The starting design is a 118-residue nanobody (VHH) that the modelling cannot place on its target with any confidence. That target is the addiction module toxin RelE from an unclassified Candidatus Omnitrophota bacterium, possibly just one domain of the protein.

Target sequence: MYNLEISPSAFKYLEQLTKKHKNVADRIAYSLDRLRTEPLMGKKLMGELKGLRSLRVGDYRVIYCVVARKILIQVIKIGHRREIYT

Starting nanobody: QVQLVESGGGLVQAGGSLRLSCAASGSISSIETMGWYRQAPGKERELVAAIYTKAGLLYYADSVKGRFTISRDNAKNTVYLQMNSLKPEDTAVYYCAARLSLSPDKYWGQGTQVTVSS

Predicted structure:
Amino acid sequence: MYNLEISPSAFKYLEQLTKKHKNVADRIAYSLDRLRTEPLMGKKLMGELKGLRSLRVGDYRVIYCVVARKILIQVIKIGHRREIYT
Amino acid sequence: QVQLVESGGGLVQAGGSLRLSCAASGSISSIETMGWYRQAPGKERELVAAIYTKAGLLYYADSVKGRFTISRDNAKNTVYLQMNSLKPEDTAVYYCAARLSLSPDKYWGQGTQVTVSS
């Protein structure tokens, strides 16, 4: 089972989302918890984001990477699908 | 309302270990995050480690990554900070904090002193 770590920016985003849209934040949290047993379920990213994966949660996206050597998932960014890749 | 009670601080030599505990009571089902902050004399309070309770999602400041481990015992409503390989610069008052859903404010414990001697 993988551990989850989160970047400062993604942590702040999730806290803000929890305050404003708790149900969405809970869905994101639930989907992130699934990564602990299904680390590869997010879509592989290409180009400048090669090595990262994108997990879809409704209109939101979670950008993460898998550090298999450490049995670790690093959540890099969380955002709305229209904004996440800018 | 949430009450937070820290324990486990003390004096330790450099290279040593301490385990901090933070027991939460009250309206604990609404806690979204729990974590540890620290404040050294003359410095701002800084976030050291945190857990997002619904996902077990862990945050660590770069200065403690690999040395500190945050964990939670849901049955006891307690969050722990295992501090290994302690350095003099880890000397600070360590505060437990919780953020509730729909609240902009954090709840704080009273703090526990950690002193690391060279």

All structures and binding outcomes here are computed, and none has been tested by experiment. Residues are numbered sequentially along each chain, not by an antibody scheme. Edits are always to the binder, and each trial modifies the incumbent, the best design so far.

## Trial 1

The S101G+L102G+P104E variant, altered in CDR3, is predicted to bind far more strongly than the incumbent starting design. The nanobody now has a definite pose, with Glu104 against the target's Lys19, while neither glycine holds a steady contact. A more flexible loop and an acid beside a lysine could both help, but their effects cannot be separated. All three edits carry forward.

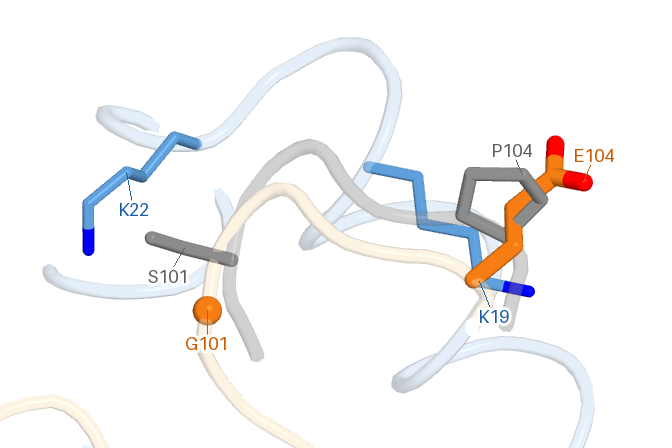
P104E and S101G near the target's Lys19 and Lys22, with old side chains in gray, new ones in orange and target residues in blue. Here and below, any dashes link polar atoms that lie close in one sampled model; the discussion ignores those that don't recur across predictions.

## Trial 2

With L57V in CDR2, the binder underperforms the incumbent in the prediction. Valine meets the same hydrophobic target residues as leucine: Leu4, Ile6 and Leu32. Being one carbon shorter, it probably fills the space between them less well. Leu57 stays.

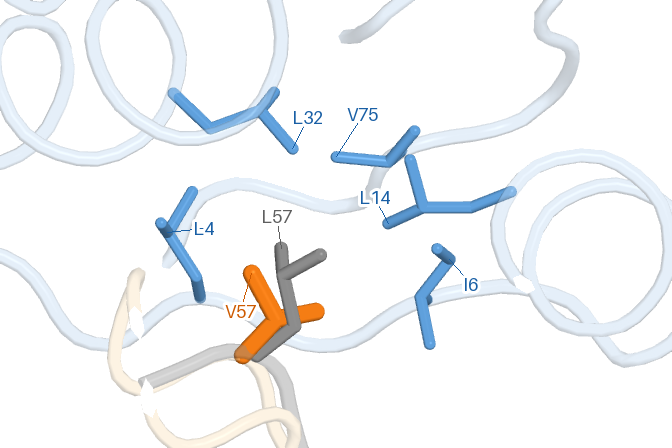
L57V among the target's Leu4, Ile6, Leu14, Leu32 and Val75.

## Trial 3

T33I+K54L+S103E brings a large improvement in predicted binding over the incumbent. In CDR1, position 33 trades a hydrogen bond to the target's Glu15 for nonpolar contact with Phe11 and Glu15. In CDR2, Leu54 gives up lysine's salt bridge to the target's Asp26, but escapes the like charge of Lys22 and lies against Asp26 and Ala29. Position 103 in CDR3 only grazes Lys19, before and after.

The binder's Tyr59 also reaches Ile6, and Arg99 moves against Lys19, despite their shared charge, as Glu104 loses its close packing there. Better hydrophobic coverage plausibly explains the gain, though no edit is isolated. All three are kept.

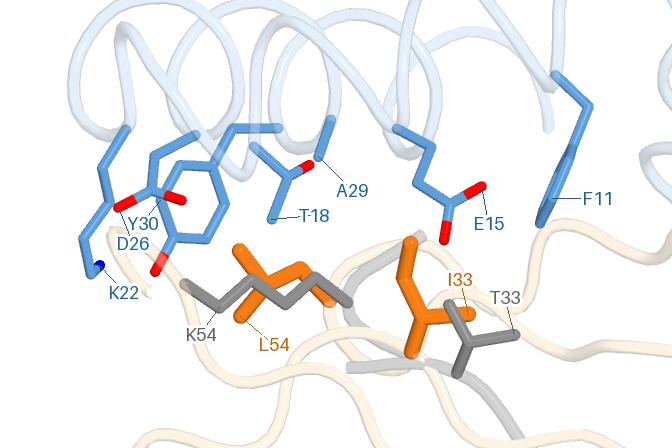
K54L and T33I with the target's Phe11, Glu15, Lys22, Asp26 and Ala29.

## Trial 4

The R99D variant is expected to bind far less strongly than the incumbent. Arg99 in CDR3 lies along the target's Glu15, Thr18 and Lys19 and forms a salt bridge with Glu15. Aspartate loses these contacts and puts a negative charge beside that glutamate, and the binder's Glu104 loses its salt bridge to Lys19. Arginine's charge and reach both seem useful, and it stays.

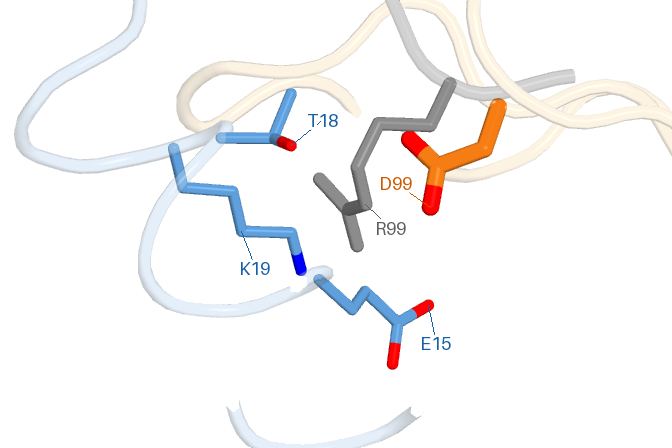
R99D beside the target's Glu15, Thr18 and Lys19.

## Trial 5

With I33N+L58V+G101S, spread over all three CDRs, the modelled binder falls far behind the incumbent and has no reliable pose. In the incumbent, Ile33 covers the target's Phe11 and Glu15, Leu58 pairs its backbone with the strand at Leu4 and Ile6, and Gly101 skims Thr18 and Lys22. Polar asparagine may suit Phe11 poorly, but any of the edits could be responsible. None is kept.

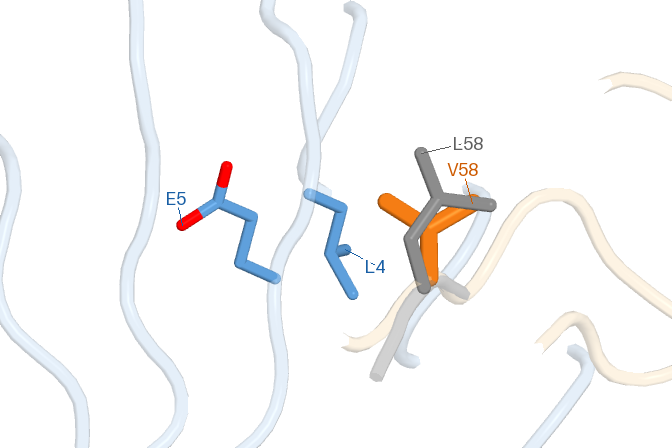
L58V next to the target's Leu4 and Glu5.

## Trial 6

L54M+L58W, both in CDR2, makes predicted binding deteriorate sharply against the incumbent. Met54 does not maintain leucine's contacts with the target's Asp26 and Ala29. Trp58 touches Asn3 but loses the backbone hydrogen bonds to Leu4 and Ile6. A new contact from the binder's Tyr59 to Ser7 apparently cannot offset these losses, and both leucines stay.

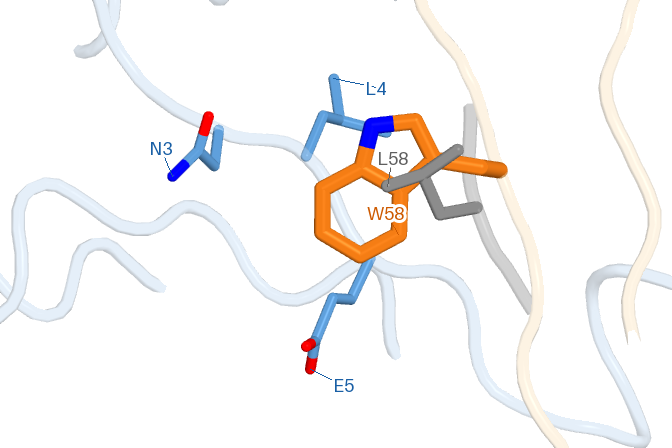
L58W with the target's Asn3, Leu4 and Glu5.

## Trial 7

The R99H variant appears, in the prediction, to bind much more weakly than the incumbent. Histidine still touches the target's Glu15 and Lys19, but the Thr18 contact and the Glu15 salt bridge are gone, as is the bridge from the binder's Glu104 to Lys19. Since this shorter, mostly neutral side chain also fares badly, repulsion was probably not aspartate's only problem. Arg99 stays.

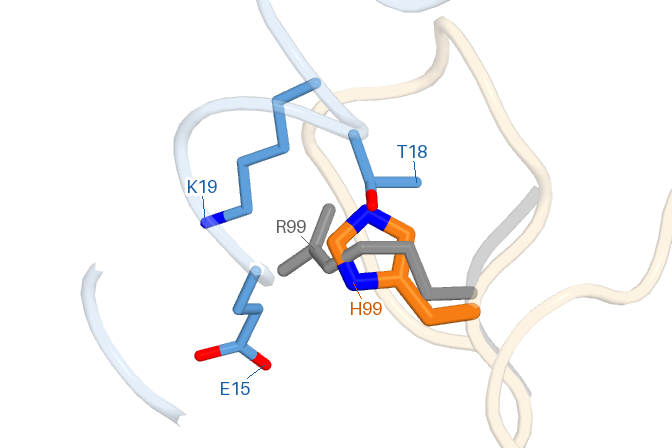
R99H beside the target's Glu15, Thr18 and Lys19.

## Trial 8

With L58H, the binder is predicted to perform about like the incumbent. His58 preserves the backbone pairing with the target's Leu4 and Ile6 and adds a hydrogen bond to the Leu4 backbone, while the binder's Tyr59 picks up Ser7. This suggests that position 58 works mainly through its main chain. The edit is not adopted.

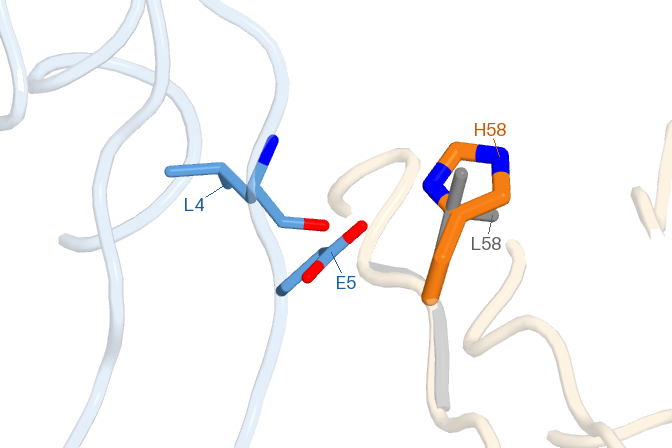
L58H alongside the target's Leu4 and Glu5.

## Trial 9

E32V+I33P+L57I leaves computed binding far below the incumbent's, with no dependable pose. The edits remove CDR1's Glu32, which touches the target's Thr18 and forms a salt bridge with Lys22, and reshape the side chains facing Phe11 and the Leu4 to Ile6 strand. Proline could also distort CDR1, but the cause cannot be singled out. All three are dropped.

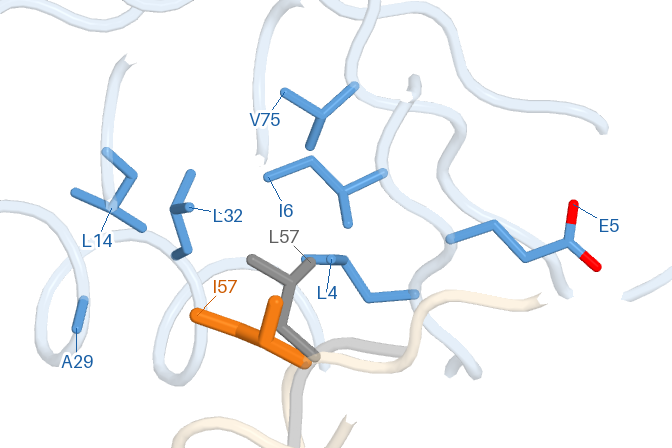
L57I among the target's Leu4, Glu5, Ile6, Leu32 and Val75.

## Trial 10

The Y59H+G101P+G102R variant is predicted to bind far less strongly than the incumbent. His59 in CDR2 still meets the target's Pro8 and Phe11, but swaps packing against Ile6 for a hydrogen bond to its backbone. Pro101 and Arg102 both contact Lys22, and the backbone hydrogen bond from Gly102 to Thr18 disappears.

The binder's Tyr52 also loses its bond to Thr18, and Arg99 its packing against Glu15. CDR2 gains contacts with Arg36 and Leu32, so the binder may have shifted toward them at the expense of the Thr18 helix. The edits are discarded.

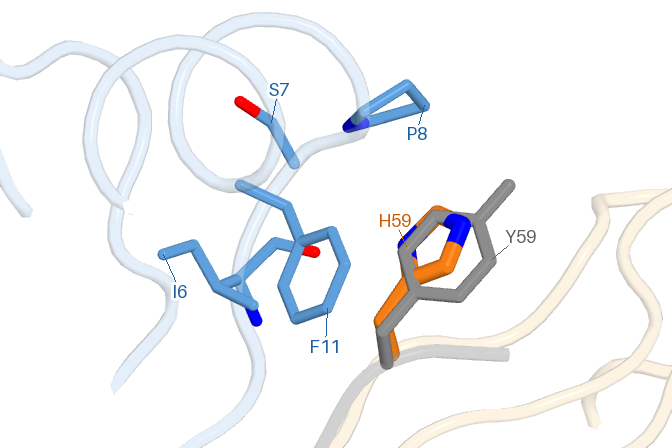
Y59H with the target's Ile6, Ser7, Pro8 and Phe11.

## Trial 11

With Y52A+L57I, the binder badly underperforms the incumbent in the model, and its placement becomes uncertain. Tyr52 in CDR2 rests against the target's Leu14 and Ala29 and hydrogen-bonds to Thr18, so alanine may leave a cavity. However, L57I has now featured in two designs that lose their pose and could itself be the problem. Neither edit is kept.

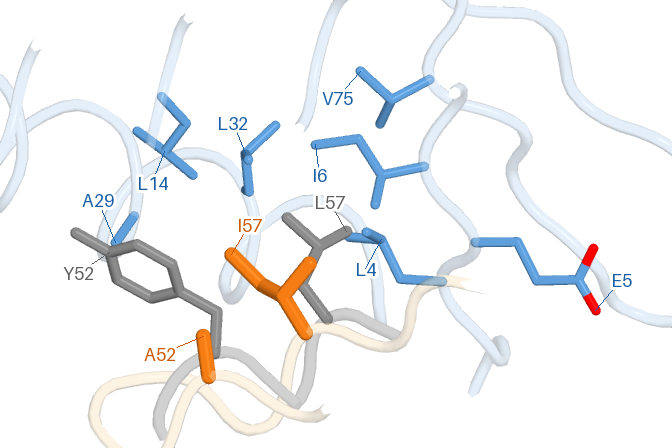
L57I and Y52A near the target's Leu4, Ile6, Leu14, Ala29 and Leu32.

## Trial 12

Y52M causes a large drop in predicted binding relative to the incumbent. Methionine contacts the target's Phe11 and Leu14, giving up Ala29 and the hydrogen bond to Thr18. Elsewhere, the binder's Glu32 leaves Thr18 and Tyr59 leaves Ile6, while Leu54 reaches Ala25 and the backbone at 55 and 56 bonds to Arg36. The flexible side chain may seat the binder differently, though the contacts do not show which change is costly. Tyr52 stays.

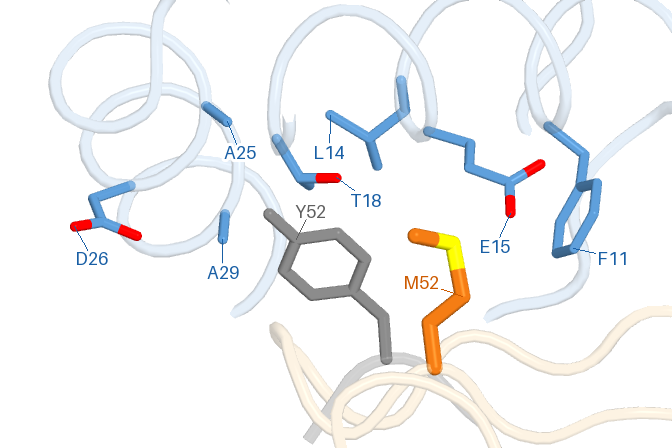
Y52M among the target's Phe11, Leu14, Thr18 and Ala29.

## Trial 13

The I33W+A55M variant is expected to bind much less strongly than the incumbent, and no trustworthy pose emerges. Both edits enlarge residues already touching the target: Ile33 at Phe11 and Glu15, and CDR2's Ala55 at Ala29 and Asp33. Crowding at either site is a reasonable guess. Both are dropped.

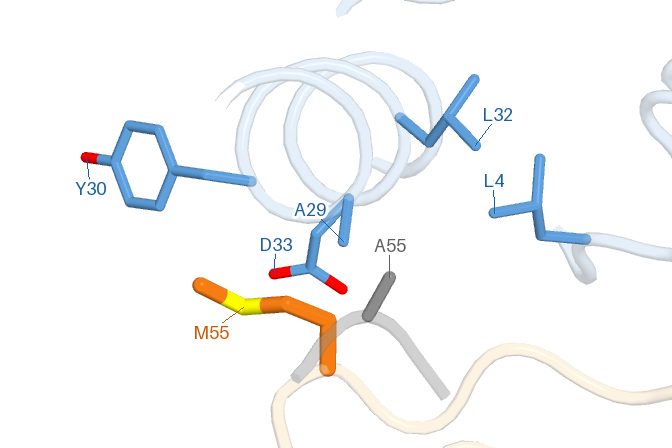
A55M facing the target's Ala29, Tyr30, Leu32 and Asp33.

## Trial 14

With L57Y+L58I+G101V, the modelled binder does far worse than the incumbent and again fails to settle on the target. Both leucines that run along the target's Leu4 to Ile6 strand are replaced, and valine adds bulk where glycine brushes Thr18 and Lys22. Any of these could spoil the fit, and none carries forward.

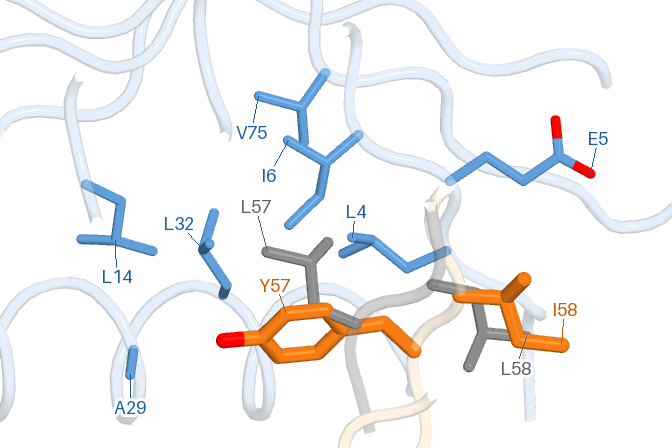
L57Y and L58I by the target's Leu4, Glu5, Ile6 and Leu32.

## Trial 15

E32R improves predicted binding over the incumbent. Position 32 touches the target's Thr18 and sits between Lys22 and Asp26, so either charge meets one partner and one like charge. Glutamate pairs with Lys22, whereas arginine pairs with Asp26, and the binder's Tyr59 gains contact with Ser7. The Asp26 pairing seems the better trade, perhaps because a flexible lysine can bend away from a like charge. E32R is kept.

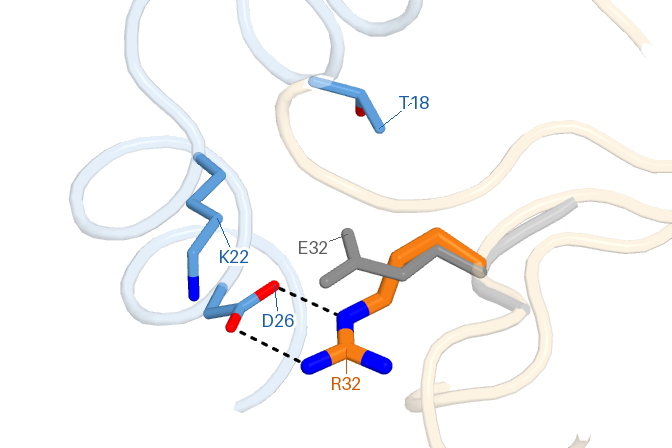
E32R with the target's Thr18, Lys22 and Asp26.

## Trial 16

The Y52V+G56D variant, altered in CDR2, is predicted to bind more strongly than the incumbent. Val52 sits against the target's Phe11 and Leu14, losing tyrosine's Ala29 contact and Thr18 hydrogen bond. Gly56 only brushed Leu4, whereas Asp56 and the neighbouring Ala55 now make backbone hydrogen bonds to Arg36.

Y52M produced much the same contacts and fared badly, so these alone do not explain the gain. Valine's compact shape or an acid near Arg36 may make the difference. Both edits carry forward.

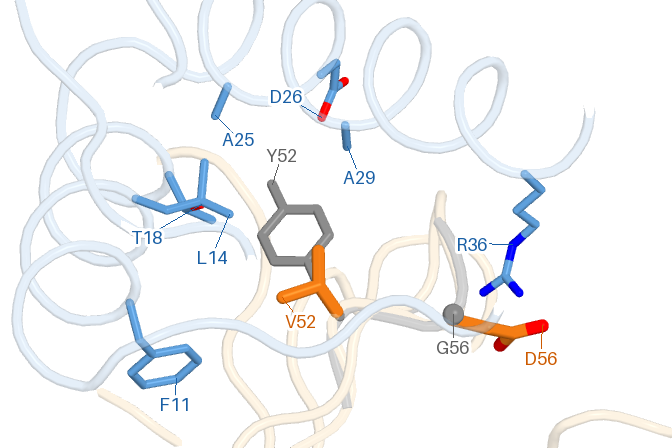
Y52V and G56D with the target's Phe11, Leu14, Thr18, Ala29 and Arg36.

## Trial 17

With L54G+R99A, the binder underperforms the incumbent in the prediction. Leu54 covers the target's Asp26, Ala29 and Tyr30, while glycine only skims Ala29 and Asp33. Ala99 keeps none of arginine's contacts, including the Glu15 salt bridge. The binder's Tyr59 also leaves Ile6, and Lys106 comes near the like-charged Lys19. Both truncations probably cost something, and neither is kept.

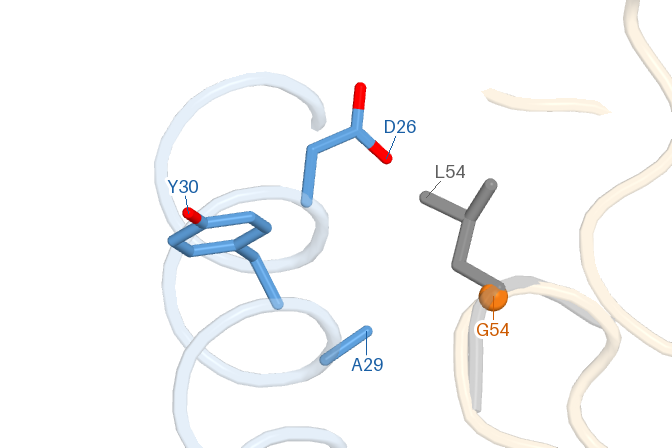
L54G opposite the target's Asp26, Ala29 and Tyr30.

## Trial 18

L100F leaves predicted binding about level with the incumbent's. This CDR3 position makes only glancing contact with the target's Thr18 as either residue, so the ring apparently finds nothing more to cover. Leu100 stays.

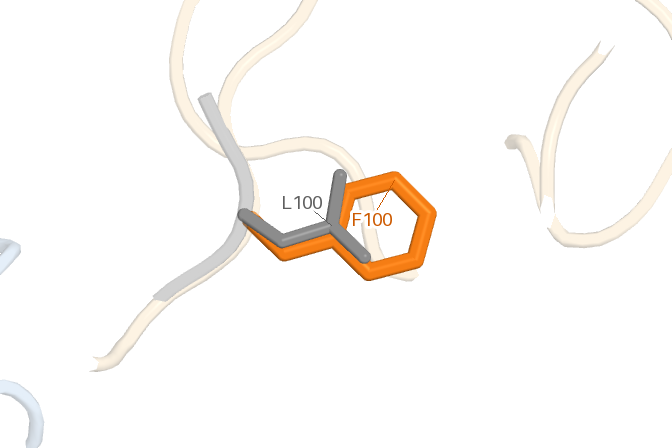
L100F, with no target residue close enough to be drawn.

## Trial 19

The V52L+Y59L+G101T variant is computed to bind far less strongly than the incumbent. Leu52 keeps the target's Phe11 and Leu14, Leu59 keeps Ile6, Pro8 and Phe11 but loses Ser7, and Thr101 grazes Thr18 and Lys22 as glycine does. The binder's Arg32 loses its packing against Asp26 and moves away from Lys22. Such modest changes do not readily explain so large a drop. The edits are discarded.

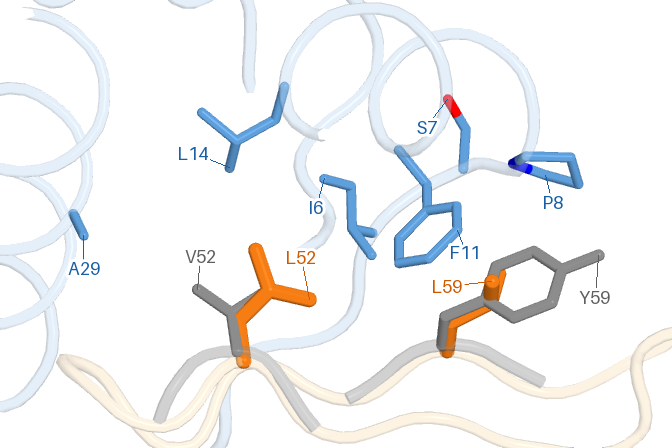
Y59L and V52L with the target's Ile6, Ser7, Pro8, Phe11 and Leu14.

## The final design and what the target wants

The best design is the one from trial 16, which differs from the start by E32R+T33I+Y52V+K54L+G56D+S101G+L102G+S103E+P104E. It has a confidently modelled interface and is predicted to bind far better than the starting nanobody.

Final nanobody: QVQLVESGGGLVQAGGSLRLSCAASGSISSIRIMGWYRQAPGKERELVAAIVTLADLLYYADSVKGRFTISRDNAKNTVYLQMNSLKPEDTAVYYCAARLGGEEDKYWGQGTQVTVSS

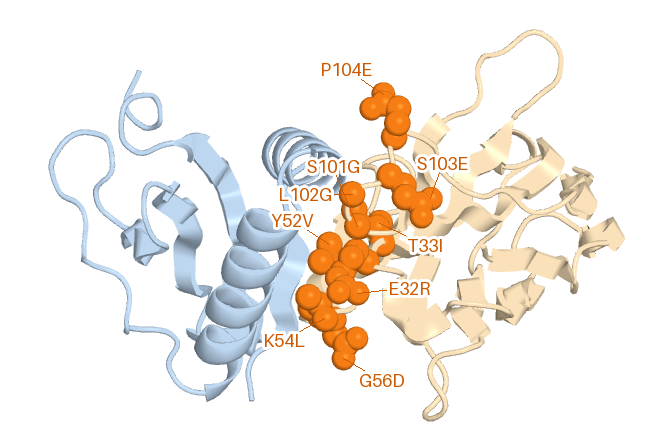
The final complex, with the target in pale blue, the binder in pale orange and side chains that differ from the start as orange spheres.

The predictions favor a binder that pairs CDR2 with the target's Leu4 to Ile6 strand and covers the neighbouring helical surface. Along the strand, they favor leucine at 57, a residue at 58 that preserves backbone pairing (leucine or histidine), and tyrosine at 59, with the framework's Tyr60 against Glu5. The target's Phe11 is surrounded by the binder's Ile33, Leu47, Ala50, Val52 and Tyr59, so moderately sized nonpolar side chains look best at 33 and 52. Leu54 and a small Ala55 cover the area around Ala29, and the backbone at Ala55 and Asp56 holds Arg36.

Around this core, the predictions favor matched charges: the binder's Arg32 with Asp26, Arg99 and Lys106 with Glu15, and Glu104 with Lys19. They also favor glycines at 101 and 102, the latter bonding to the Thr18 backbone, though that evidence comes only from combined edits.

The clearest changes to avoid are replacing Arg99, shortening Leu57 and putting methionine at 52. With less certainty, the predictions also disfavor extra bulk at 33, 55 or 57, proline in the contacting loops, and valine, isoleucine or tryptophan at 58.